Substitutions in a minibinder against a Bauldia phasin

The starting design was a helical minibinder of 65 residues, modelled with its second and third helices against a largely helical site on a phasin family protein from Bauldia. All structures and binding outcomes described here were computed predictions, and none was measured experimentally.

Target sequence: MPSTPFEIPEQIREMADRTVEQARKAIGQYIDATQKAVADAEGSARTVRDSAADVGRQALAFVEDNVSASFDFAHRVLQARTVEEIAALQREFLTKQMASLSEQGKSLGEMAGRATSEAMSKIKK

Starting design: MERVLERLRELADLYDSVDDPAQRAFLLIPYNIFSTVGFSLNPDDDFIDSLYEFFARPYEEVRNS

Predicted complex (target, then binder):
Amino acid sequence: MPSTPFEIPEQIREMADRTVEQARKAIGQYIDATQKAVADAEGSARTVRDSAADVGRQALAFVEDNVSASFDFAHRVLQARTVEEIAALQREFLTKQMASLSEQGKSLGEMAGRATSEAMSKIKK
Amino acid sequence: MERVLERLRELADLYDSVDDPAQRAFLLIPYNIFSTVGFSLNPDDDFIDSLYEFFARPYEEVRNS
């Protein structure tokens, strides 16, 4: 059989769509609850905790970006017509996510290093 | 993070059980979402188990039909 469009039963596609949407809602609610907990902690923050809260908030923003990318991948796979299209989407996703995680790790490391330097400066006195 | 790795292994086992290339390719959806959430957010075990159920149950129903 040549690389022709495969037929995904409509029932499977509809179930996958519902499953992805429900997961998006549950994950979004979990992230929202975590962000509220971080914001509530800020209400009593000290200088060192203020810097740690900033790192935590940026990390959650990166999580949100990463999760969004994975759902974009899911949407594209649900529209794909061949296994070859899905294989290409998977390679694109992995390449993009590896680059993003590397940049995110660099960014968080720089923020954490700044917070540590501020704390060490305080201790030095 | 141990729970994330445990459930990810269970998803991989589901992949190995599917012979249909199209269905195996479709399993990349739950696999990539689960790994992304697990490694990025590291949520508690209850949420990880709930997310796993979202992606494992529908697949098992389809495989059995």

Along the binder's second helix, Phe26, Leu28, Ile29 and Ile33 covered a nonpolar surface that included target Phe71, Phe73, Val77 and Leu78, while binder Asn32 and Ser40 formed hydrogen bonds to target Gln90 and Asn66, respectively. The third helix laid hydrophobic side chains along the target from Ile12 to Tyr30. Each variant was made from, and compared with, the best design so far, called the baseline.

1. Val37→Ala shortened a second-helix side chain that rested on target Ile27. Predicted affinity declined steeply, and the baseline was kept. The variant could not be placed reliably on the target, which suggested that valine's two methyl groups supplied important hydrophobic packing.

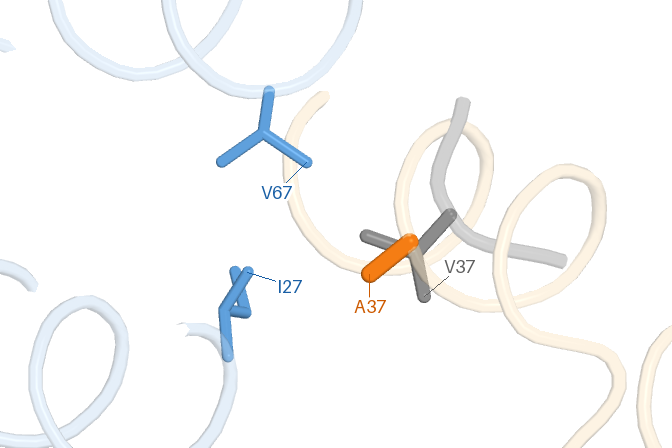
Val37→Ala, with the old side chain in gray, the new one in orange, and target Ile27 and Val67 in blue. These views use one predicted model apiece and draw its polar contacts as dashes; the text goes by what most predictions agree on, which may be fewer bonds.

2. Ser40→Asn altered a second-helix residue that touched target Val63 and hydrogen-bonded to Asn66. Our calculations indicated that the substitution favored complex formation, and it was carried forward. Asparagine kept both interactions and also packed against target Asn66, although the backbone of binder Asp44 lost a hydrogen bond to target Tyr30. The longer amide probably filled this polar spot more fully.

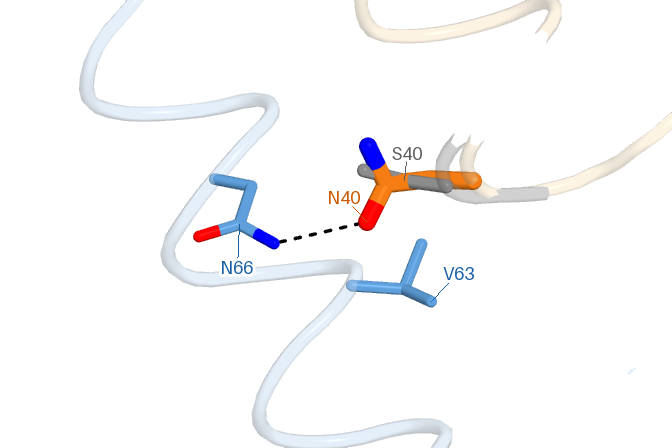
Ser40→Asn beside target Val63 and Asn66.

3. Thr36→Val/Phe54→Met changed both contact helices. Binder Thr36 had lain against target Asn66, Val67 and Ser70, whereas Phe54 only grazed Thr19. Tighter binding was computed for the pair, which entered the baseline. Val36 retained threonine's neighbors, and Met54 settled against target Gln22 and Ala23. Exchanging a hydroxyl for a methyl may have eased burial, and flexible methionine may have fitted better than a rigid ring, but neither substitution was tested alone.

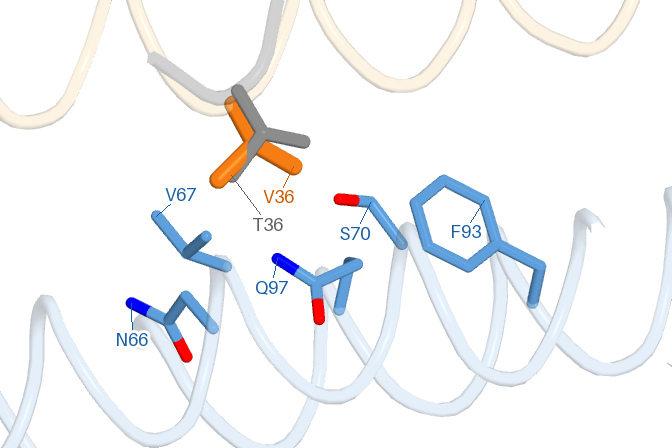
Thr36→Val with target Asn66, Val67, Ser70, Phe93 and Gln97.

4. Ile33→Val removed one carbon from a second-helix residue in contact with target Phe71. This form was predicted to perform far worse than the baseline and was set aside. Valine still met Phe71 and also touched target Ser70, while contacts with target Val83 and Met15 were lost elsewhere. The local contacts did not explain so large a decline, though isoleucine's bulk may have helped seat the helix.

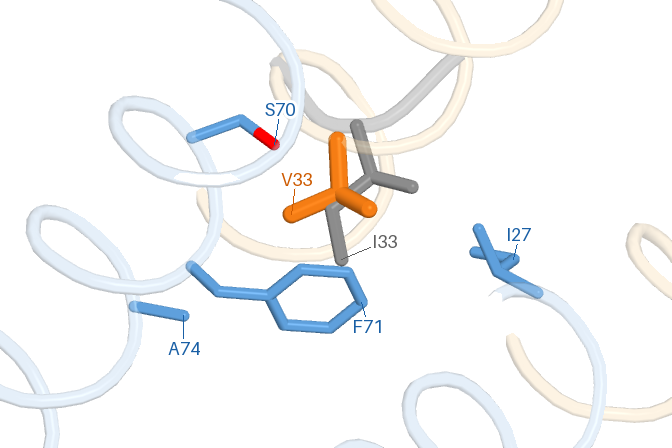
Ile33→Val among target Ile27, Ser70, Phe71 and Ala74.

5. Val62→Ile enlarged a residue near the end of the third helix that touched target Ile12 and Met15. Compared with the baseline, its modelled binding was judged better, and the substitution was retained. Ile62 packed on target Ile12 alone, which binder Glu61 now reached too, and binder Ala25 gained target Phe6. A little more aliphatic surface plausibly suited this nonpolar patch.

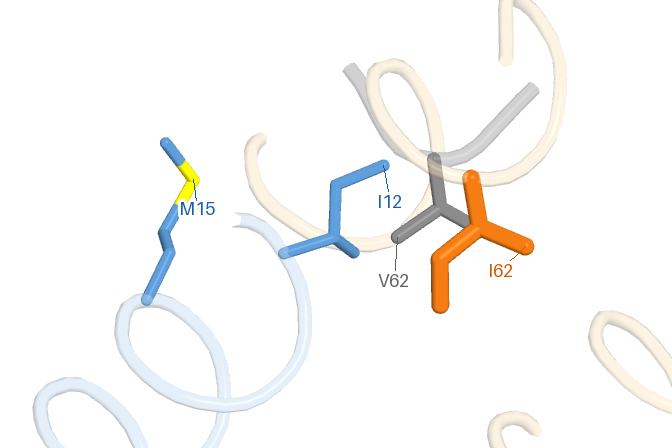
Val62→Ile near target Ile12 and Met15.

6. Ala22→Val added branching early in the second helix, where alanine met target Phe6. For this variant, predicted affinity fell sharply, so alanine stayed. Valine contacted target Ile8 instead, and binder Pro21 and Ala25 also parted from Phe6. In this baseline, the added bulk apparently disturbed the packing around the target's N-terminal loop.

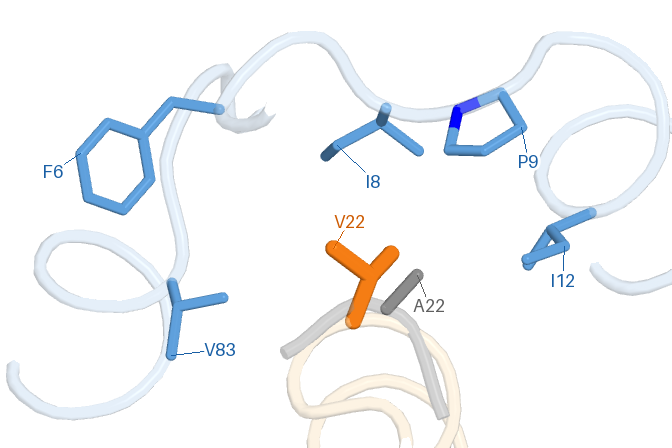
Ala22→Val with target Phe6, Ile8, Pro9, Ile12 and Val83.

7. Ala25→Leu enlarged a second-helix residue that touched target Phe6 and Ile86. The calculations indicated that it disfavored complex formation, and it was not kept. Leucine traded those partners for target Ile8 and Val77, while binder Pro21 lost target Val83. It was probably too large for the space that alanine had occupied.

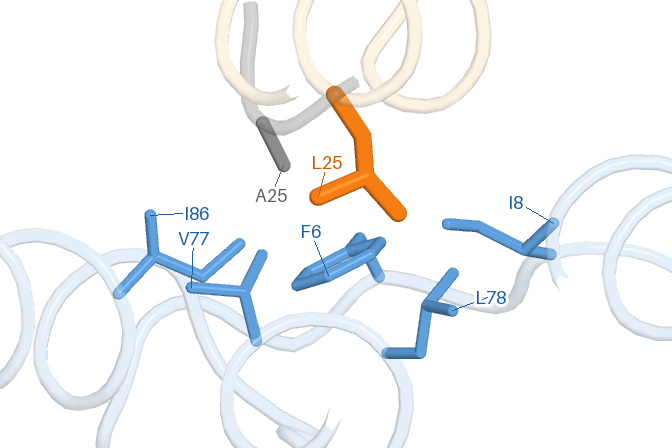
Ala25→Leu among target Phe6, Ile8, Val77, Leu78 and Ile86.

8. Ser35→Ala removed a hydroxyl from a second-helix residue with no persistent target contact. Much weaker binding was computed, and the baseline stood. Alanine likewise had no regular partner, but binder Pro21 and Ala25 lost target Phe6 as binder Phe26 gained target Ile8 and Val77. The effect was presumably indirect, since nothing at the substituted position accounted for it.

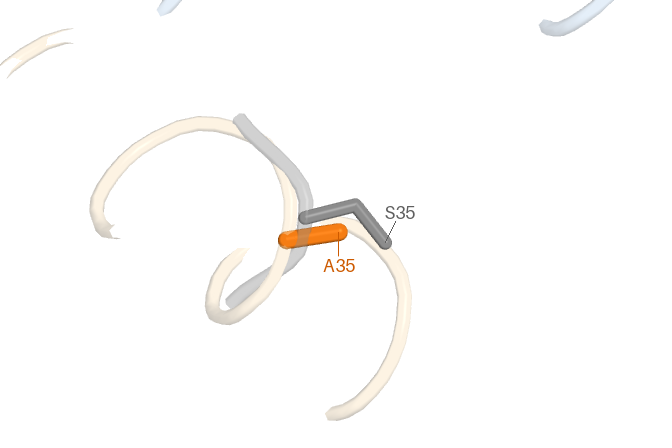
Ser35→Ala, with no target residue near enough to be drawn.

9. Pro58→Gly replaced a third-helix proline that lay against target Ala16 and Thr19. The glycine form was predicted to outperform the baseline and succeeded it. Glycine merely brushed Thr19, yet binder Ile29, Met54 and Ile62 gained target Val20, Ala26 and Met15, respectively, while binder Ala25 released target Phe6 and Ile86. Removing the rigid ring may have let the helix settle more favorably along the target.

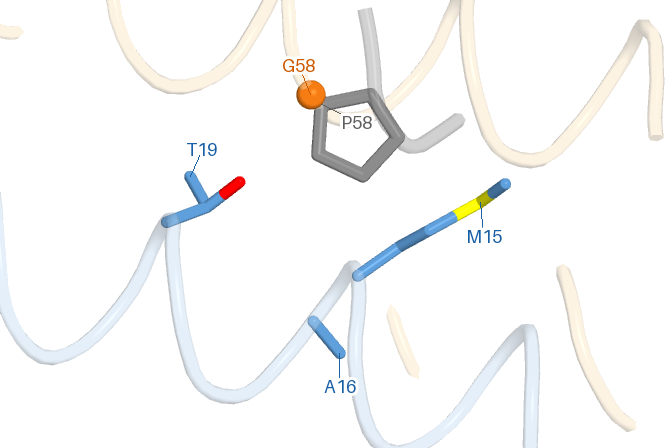
Pro58→Gly opposite target Met15, Ala16 and Thr19.

10. Ala22→Val was tried on the new baseline, in which alanine only skimmed target Phe6, Ile8, Pro9 and Ile12. Its predicted binding was judged about equivalent, and it was not adopted. Valine now touched both Phe6 and Ile8, while binder Ile29 lost target Val77. The looser packing here after Pro58→Gly seemed to leave room for a previously costly side chain.

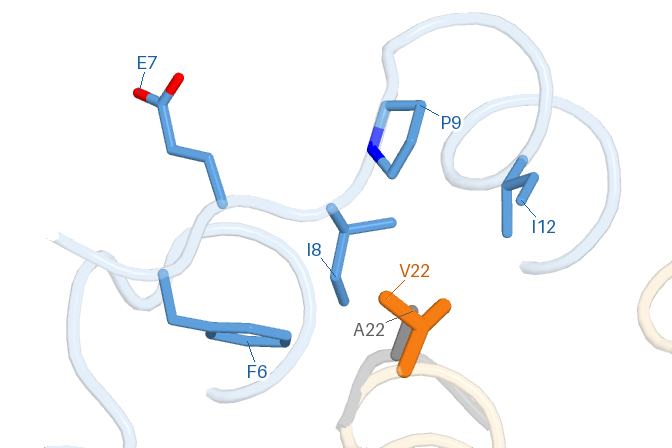
Ala22→Val with target Phe6, Glu7, Ile8, Pro9 and Ile12.

11. Phe47→Tyr added a hydroxyl to a third-helix ring nestled against target Ala26, Ile27 and Tyr30. The variant's computed affinity declined greatly, and phenylalanine was kept. Tyrosine still leaned on Tyr30, but hydrogen bonds to the backbone of Ala26 and Ile27 replaced the packing on those residues. Bonds to an already hydrogen-bonded helical backbone probably could not repay the lost packing and the cost of taking the hydroxyl out of water.

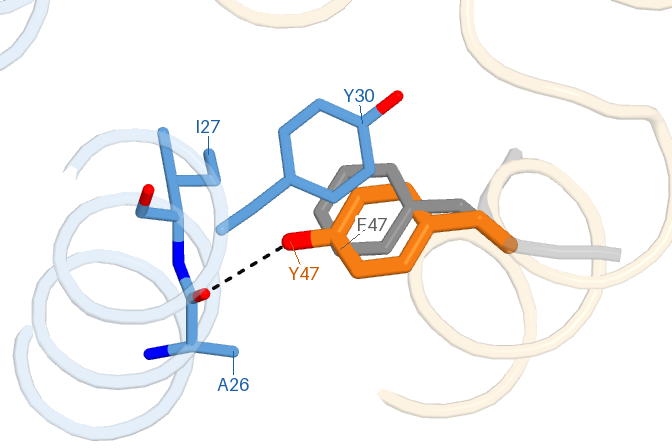
Phe47→Tyr beside target Ala26, Ile27 and Tyr30.

12. Gln23→Leu placed a nonpolar side chain at a second-helix position that lacked a regular target partner. Our calculations indicated that it was roughly neutral toward complex formation, and the baseline was unchanged. Leucine found no lasting contact either, so its hydrophobic surface apparently went unused.

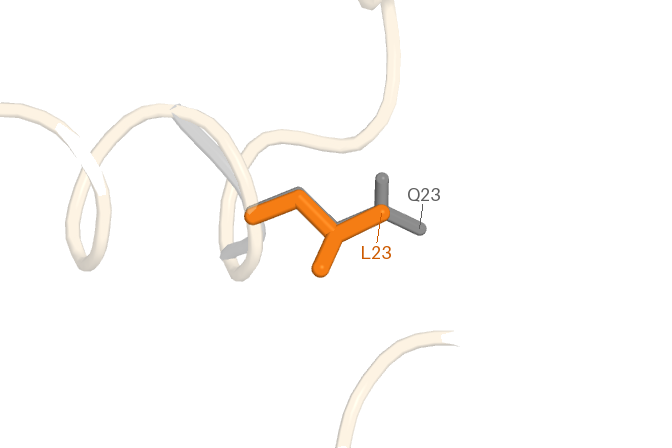
Gln23→Leu, with no target residue within drawing range.

13. Phe55→Val exchanged a third-helix ring, which covered target Thr19 and Ala23, for a small branched group. Computed binding was far weaker, and the variant was discarded. No dependable arrangement of the complex emerged. Valine probably could not span the surface that the ring had covered.

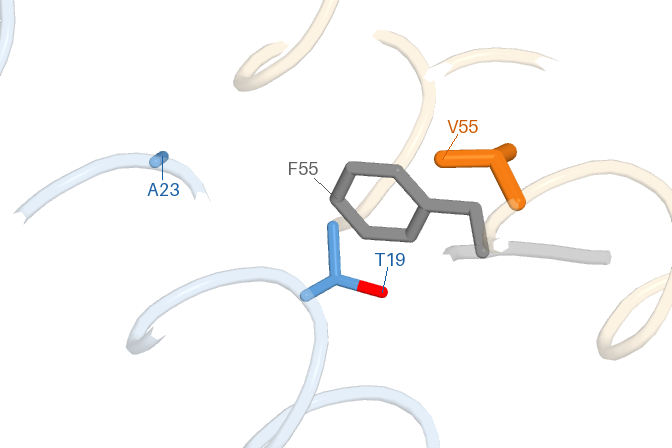
Phe55→Val near target Thr19 and Ala23.

14. Phe55→Tyr instead added a hydroxyl to the same ring over target Thr19 and Ala23. This form was predicted to perform far worse than the baseline and was also dropped. Again the binder's placement was uncertain. Together, the two variants suggested that the site needed a side chain both large and wholly nonpolar.

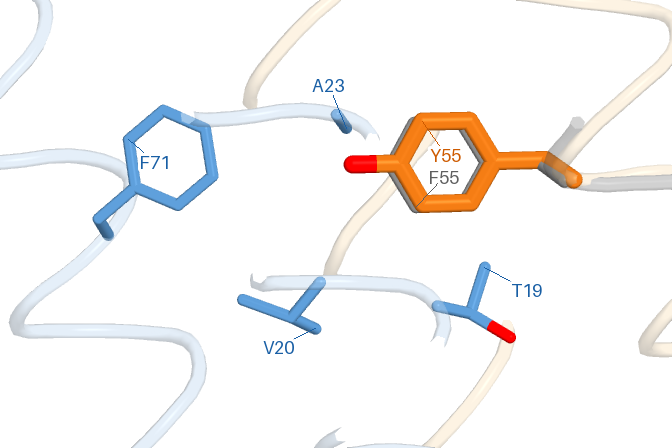
Phe55→Tyr, laid onto the earlier design's pose, with target Thr19, Val20, Ala23 and Phe71.

15. Glu61→Asn shortened and neutralized a third-helix residue in glancing contact with target Met15 and Arg18. Set against the baseline, its modelled binding was judged much the same, so glutamate remained. Asparagine rested on Met15, and any attraction between glutamate and Arg18 seemed to have contributed little overall.

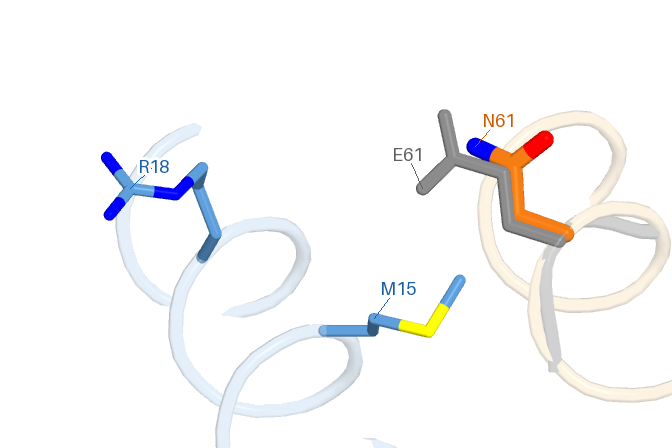
Glu61→Asn beside target Met15 and Arg18.

16. Ile62→Trp introduced a large aromatic group where the third-helix isoleucine touched target Ile12, Met15 and Ala16. Predicted affinity declined, and isoleucine was retained. Tryptophan held only Ile12, and despite some gains elsewhere, binder Ile29 and Met54 lost target Val20 and Ala26. The patch appeared to reward the small step up from valine but to fit an indole poorly.

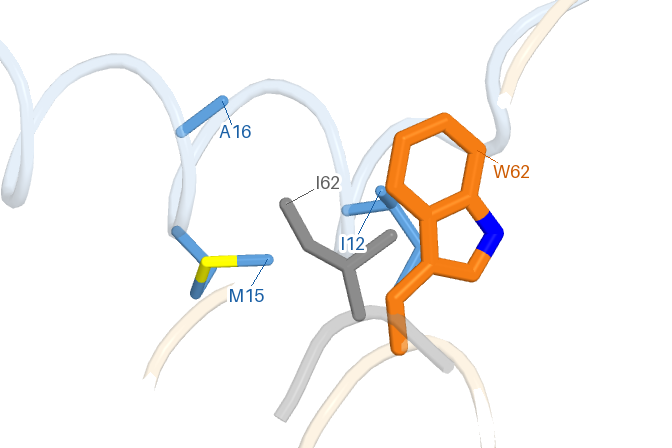
Ile62→Trp with target Ile12, Met15 and Ala16.

The best design was variant 9, which carried Thr36→Val/Ser40→Asn/Phe54→Met/Pro58→Gly/Val62→Ile. Its predicted binding was far better than that of the starting design, and its interface was modelled with confidence.

Final design: MERVLERLRELADLYDSVDDPAQRAFLLIPYNIFSVVGFNLNPDDDFIDSLYEMFARGYEEIRNS

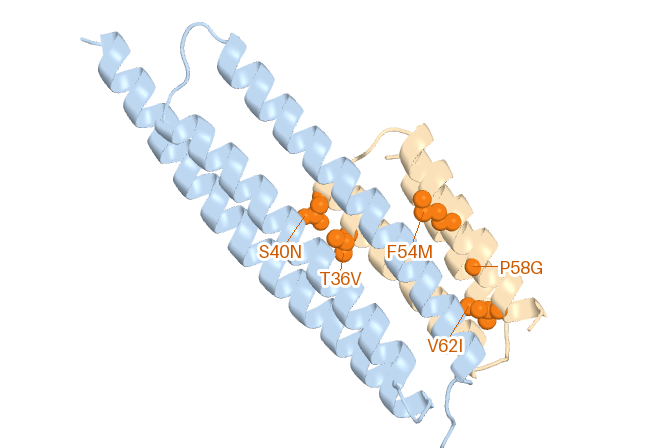
The final complex, with the target in pale blue, the binder in pale orange, and side chains that differ from the start as orange spheres.

Against this target, the predictions favored two helices presenting a closely fitted nonpolar face. Binder Ile33 and Val37 needed their full aliphatic bulk, positions 47 and 55 preferred phenylalanine, and position 62 did best with isoleucine. Binder Leu28, Ile29 and Leu41 extended this face but were not varied. Hydrogen bonds came from binder amides paired with target amides, Asn32 with Gln90 and Asn40 with Asn66. Glycine was favored over proline at binder position 58, and Val36 and Met54 were favored as a pair.

The predictions argued against trimming the binder's central hydrophobic residues, adding hydroxyls to Phe47 or Phe55, and placing leucine at 25 or tryptophan at 62. They also favored keeping Ser35, despite its lack of a steady contact. Valine at 22 was at best tolerated, depending on the surrounding design, and the peripheral substitutions at 23 and 61 brought no predicted gain.